# A Nanobody on the Rim of a Cupin Domain

The target is a cupin domain-containing protein from Alphaproteobacteria; the sequence shown may be one domain of it.

Target sequence: MFVALALAAAQTAVPADLDAVVAAPRNHVVLLENDEVRVLQVTVAPGETEAIHEHRWPSVIHIQSWQPAEDVRYAVRNGRMVELSRTALPAGAPPPAIWSPREEPHAITNKGSAPFRLFRVELKRPPR

Starting nanobody, numbered sequentially along the chain: QVQLQESGGGLVQAGGSLRLSCAASRSLSSIDFMNWYRQPPGMQRELVATILTGDTTYYADSVKGRFTISRDRARNTVYLQMNSLKPEDTGVYYCNALIFGEGPADYAPYWGQGTQVTVSS

Every structure here, and every change in binding, is computed rather than measured.

## CDR3 against the polar strands

The first round makes two neighbouring substitutions in the nanobody's CDR3, P104I and A105L. Together they are predicted to be very harmful, and the starting design stays as the parent sequence. In the parent, both side chains only graze the target: P104 touches loop residues P101 and R102 lightly, and A105 touches P101. With isoleucine and leucine in place, the model no longer settles on a trustworthy placement for either residue. One possible reason is size, since two bulkier side chains may not fit where the originals merely brush past. The pair was changed together, so neither substitution can be singled out.

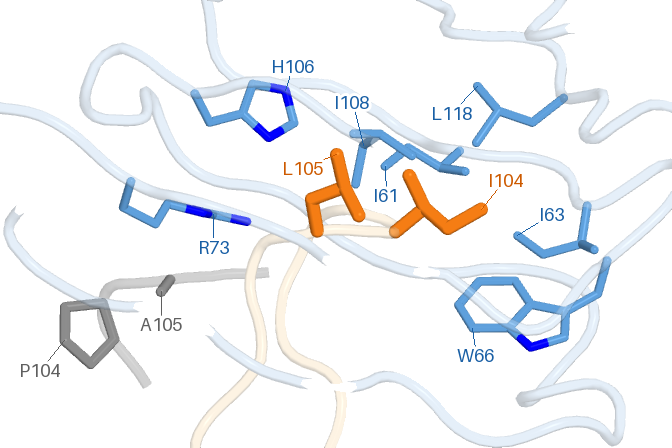
P104I and A105L laid onto the starting design's pose, near target residues I61, W66, R73 and I108, with the old side chains gray, the new ones orange and the target's residues blue. Each close-up shows one of several predicted models, with close polar atoms joined by dashes; the text counts only contacts that most of the models share.

The second round changes one CDR3 residue, Y107S. Predicted affinity falls sharply, and the parent sequence is unchanged. Y107 lies over the target's strands, where it hydrogen-bonds to D71 and rests against D71, T87 and L89. Serine keeps a hydroxyl but has no ring, and the model finds no reliable position for it. The likely loss is the broad aromatic surface that covered T87 and L89.

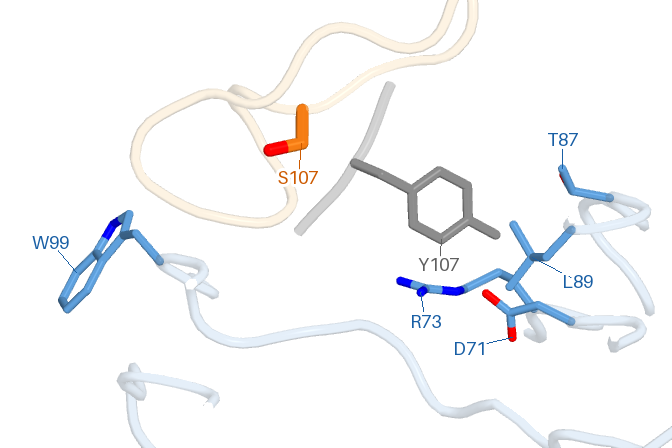
Y107S laid onto the starting design's pose, with target residues D71, R73, T87 and L89.

Next door, the third round makes the substitution D106G. It comes out behind in the prediction, by a clear margin, and is not carried forward. In the parent, D106 forms a salt bridge with the target's R73 and packs against S100, although it also sits near E103, which carries the same negative charge. Glycine has no side chain with which to make any of these contacts, and the modelled placement becomes unreliable. The simplest inference is that this position needs a side chain that reaches the target.

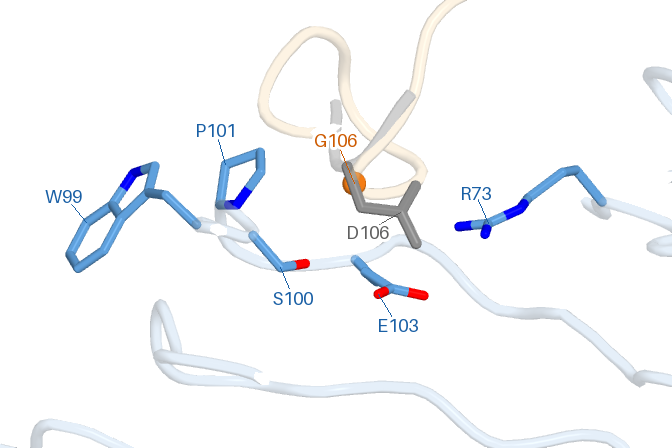
D106G, with target residues R73, S100, P101 and E103.

## CDR2, CDR3 and the 87–93 stretch

The fourth round moves to CDR2 with L52P. It comes out far ahead in the prediction and becomes the new parent sequence. The contacts do not explain why. L52 packs against G92 in a target loop, whereas P52 touches that glycine only lightly, and the hydrogen bond from the nanobody's Y37 to the backbone of A88 disappears as well. On contacts alone, one would expect a loss, so the cause of this large predicted gain remains open.

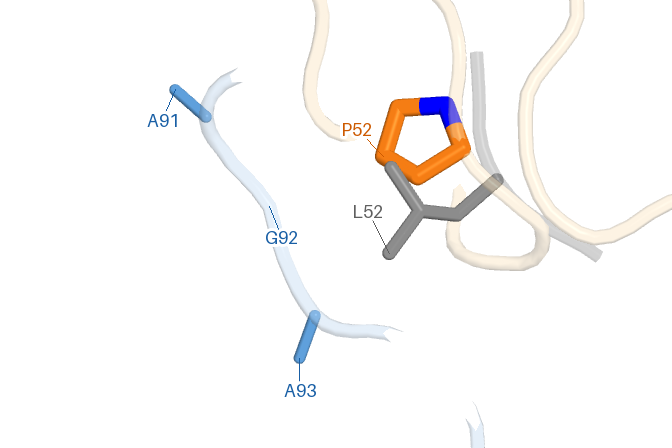
L52P, with target residues A91, G92 and A93.

The fifth round puts a charge into CDR3 with L98E. The substitution is predicted to be very harmful, and the parent sequence, now carrying P52, stands. L98 packs on the target's P90, an apolar contact between two apolar residues. Glutamate brings a negative charge to that spot, and the model loses any dependable pose for it. A charged group probably gains little from proline and pays for giving up water.

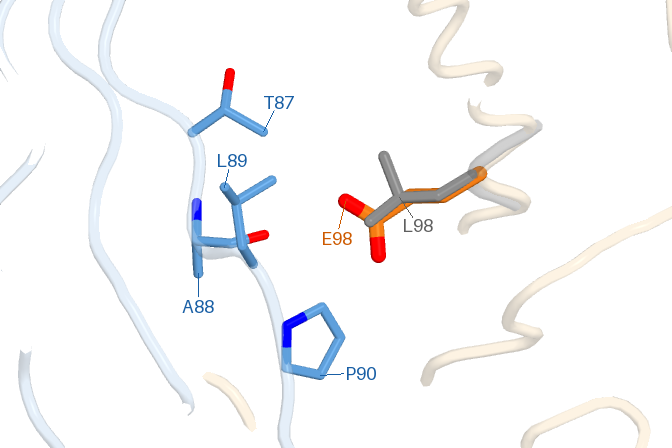
L98E laid onto the parent's pose, with target residues T87, A88, L89 and P90.

The sixth round returns to position 107 with Y107F, which differs from the parent by a single hydroxyl. Predicted affinity again falls by a large margin, and the tyrosine stays. F107 still packs on D71 and L89 and picks up W66, but it loses T87 and the hydrogen bond to D71. Nearby, D106 exchanges its salt bridge with R73 for one with R120 and now hydrogen-bonds to S100, while P52 packs on A93. These new contacts do not make up the difference. Read alongside Y107S, the result suggests that the ring and the hydroxyl are both needed: serine lacks the first, phenylalanine the second.

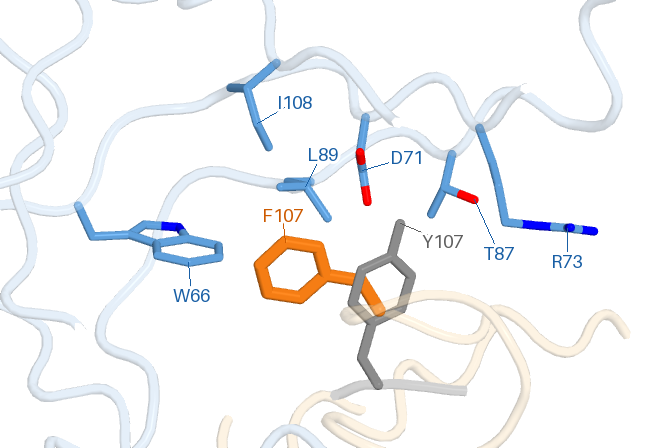
Y107F, with target residues W66, D71, R73, T87 and L89.

The seventh round makes the CDR2 substitution Y58N. It is predicted to be harmless, with affinity about level, and the parent sequence is kept. Y58 packs on A91 and G92, small residues in a target loop. The shorter, polar asparagine keeps A91 and gives up G92. The ring at this position therefore seems to contribute little that asparagine cannot replace.

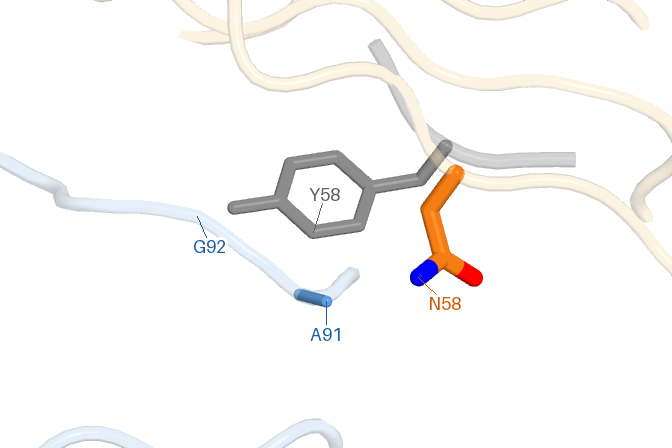
Y58N, with target residues A91 and G92.

## CDR1 and the tip of CDR3

The eighth round turns to CDR1 with F33S. The prediction is strongly unfavorable, and F33 remains. This phenylalanine packs along the target's loop at P90, G92, A93 and P94, an apolar run that suits an aromatic ring. Serine is small and polar, and the model cannot place it with confidence. The likely cost is the apolar surface that the ring had buried.

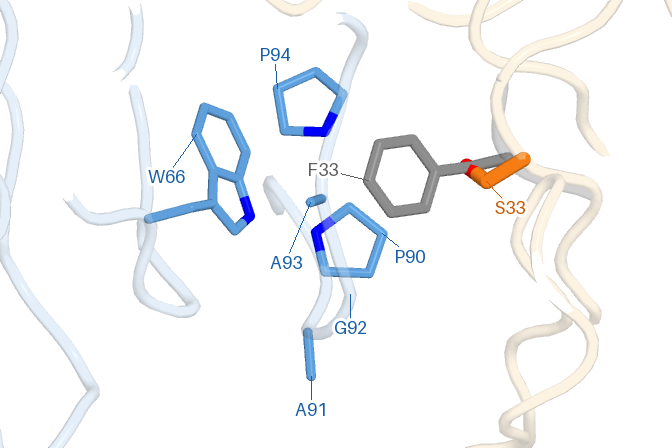
F33S laid onto the parent's pose, with target residues W66, P90, G92, A93 and P94.

In the ninth round, the CDR3 substitution is G103Y. It comes out behind in the prediction, and the parent sequence stands. G103 only skims the target's P101, so there is little contact to lose. The new tyrosine, for all its size, finds no lasting contact with the target. The contacts do not show where the penalty comes from; they show only that a large side chain here goes unused.

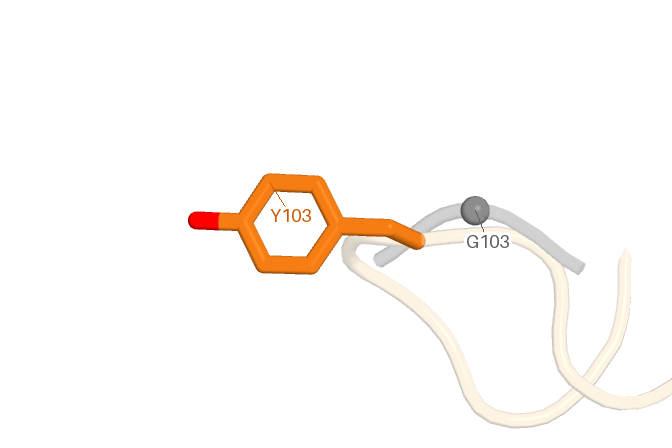
G103Y, where no target residue is close enough to be drawn.

The tenth round pairs N35T in CDR1 with Y58L in CDR2. Predicted affinity falls, and neither change is kept. Position 35 hardly matters in the contacts, since asparagine and threonine both touch P90 only lightly. L58 keeps A91 but loses G92, just as asparagine did at the same position without harm. The missing G92 contact is therefore a poor explanation, and the contacts do not settle which substitution is responsible.

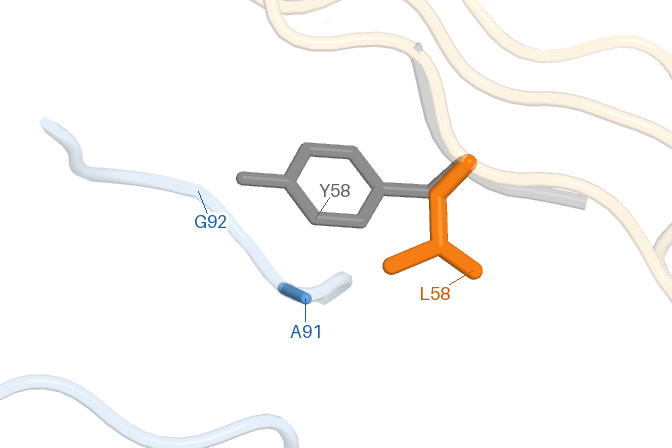
Y58L, with target residues A91 and G92.

The eleventh round combines D32H in CDR1 with D106W in CDR3. The pair comes out far ahead in the prediction, and both substitutions enter the parent sequence. H32 packs on P95, as D32 did. The contacts at 106 change much more. Aspartate's salt bridge with R73 is gone, and so is its awkward closeness to E103's like charge. In their place, W106 spreads over I61, W66, L89, I98, S100 and E103. A large aromatic side chain plausibly suits this mostly apolar patch better than a small charged one. Still, the two changes arrive together, and the share owed to each is unknown.

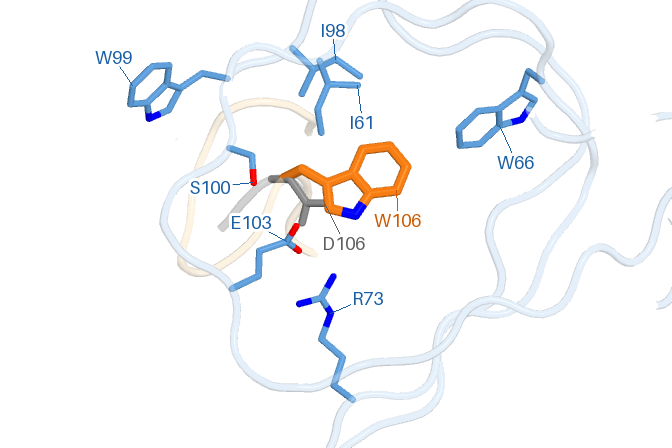
D106W, with target residues I61, W66, I98, S100 and E103.

## CDR2 and CDR3 in combination

The twelfth round makes two CDR2 substitutions, T50L and Y58V. They are predicted to be very harmful together, and the parent sequence stays as it was. L50 still packs on the target's P90, as T50 did, but V58 holds no steady contact where Y58 had A91 and G92. The effects spread further: F33 comes away from W66 and L47 from P90, while P109 gains T87. Valine may simply be too short to reach the loop, though the pairing leaves the blame undivided.

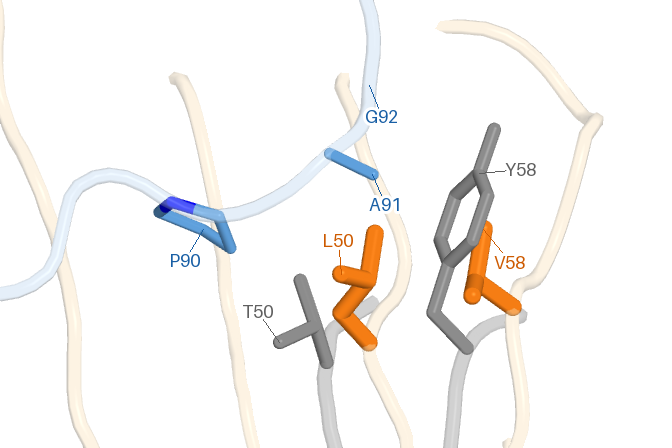
T50L and Y58V, with target residues P90, A91 and G92.

The thirteenth round places two glycines in CDR3, P104G and W106G. The pair comes out behind in the prediction and is dropped. G104 makes only glancing contacts, much as P104 did, though they now extend to R73 and E103. At 106, the tryptophan's broad packing shrinks to light touches on I98, W99, S100 and P101, and L47 also loses P90. The missing aromatic surface is the likeliest cause, but the change at 104 cannot be ruled out.

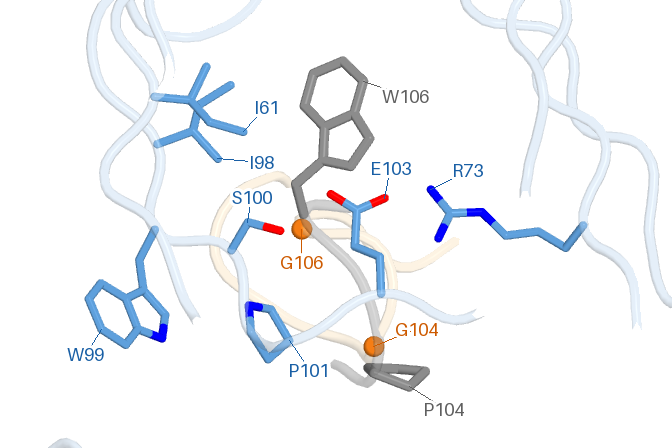
P104G and W106G, with target residues I61, I98, S100, P101 and E103.

The fourteenth round repeats W106G, this time alongside G101E. Predicted affinity drops by a large margin, and the parent sequence is retained. E101 brushes A97, I98 and W99, little more than G101 did with I98 and W99. G106 again leaves only faint contacts in place of the tryptophan's packing. Both pairs containing W106G lose, which fits a need for a large side chain at 106, yet neither tests that change alone.

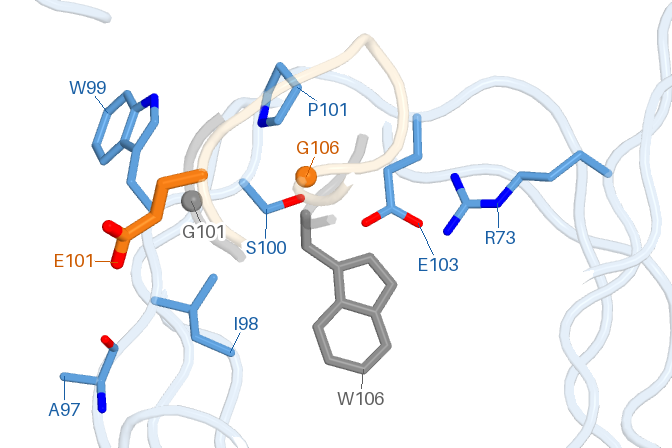
G101E and W106G, with target residues A97, I98, W99, S100 and E103.

The fifteenth round joins Y58E in CDR2 to L98I in CDR3. It is predicted to be harmful, and neither substitution is adopted. E58 holds on to A91 but not G92. I98 reduces leucine's packing on P90 to light touches across T87, A88, L89 and P90. Around them, F33 trades A93 and P94 for A91, L47 leaves P90, and P109 gains T87. The looser fit against P90 may contribute, but the two changes are not separated.

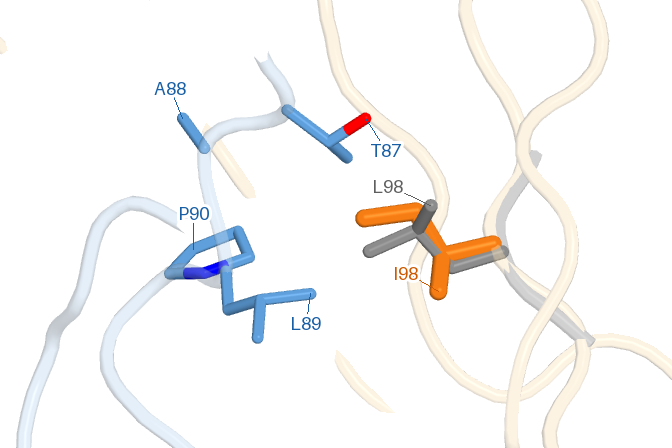
L98I, with target residues T87, A88, L89 and P90.

## The assembled interface

The best design overall is the parent from the eleventh round, which carries D32H, L52P and D106W. It is predicted to bind far better than the starting design, and its modelled interface is confident.

Final nanobody: QVQLQESGGGLVQAGGSLRLSCAASRSLSSIHFMNWYRQPPGMQRELVATIPTGDTTYYADSVKGRFTISRDRARNTVYLQMNSLKPEDTGVYYCNALIFGEGPAWYAPYWGQGTQVTVSS

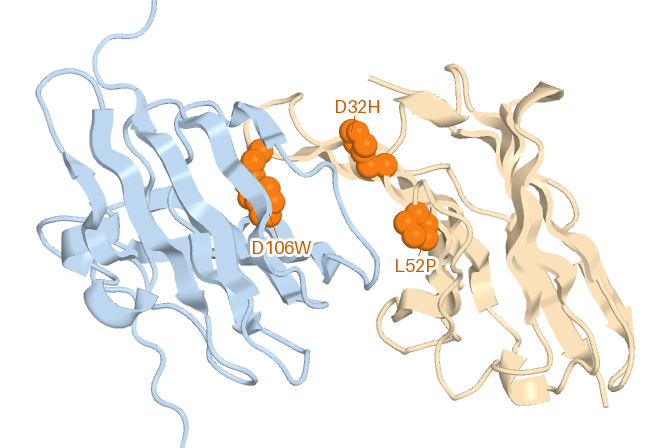
The whole final complex, with the target pale blue, the nanobody pale orange and the side chains that differ from the start shown as orange spheres.

## What this target wants from a binder

The predictions favor an apolar, largely aromatic surface with one well-placed polar contact. At 107, they favor tyrosine, whose ring lies over T87 and L89 while it hydrogen-bonds to D71; losing either the ring or the hydroxyl is costly. At 106, they favor a large aromatic over the patch around I61, W66, L89 and I98. Glycine loses there every time, although tryptophan's advantage over aspartate was seen only together with D32H.

Along the target's proline-rich loop, the predictions favor phenylalanine at 33 and leucine at 98. Serine at 33 and glutamate at 98 are both to be avoided, while isoleucine at 98 remains in doubt because it was tried only with another change. F100 packs on W66, P94, P95 and I98 in the final model, but no substitution tests it.

Proline is favored at 52 for reasons the contacts do not reveal. Position 58 tolerates asparagine; leucine, valine and glutamate appear only in losing pairs. Finally, the predictions advise against bulk where the nanobody merely grazes the target: tyrosine at 103 loses, as does the isoleucine and leucine pair at 104 and 105.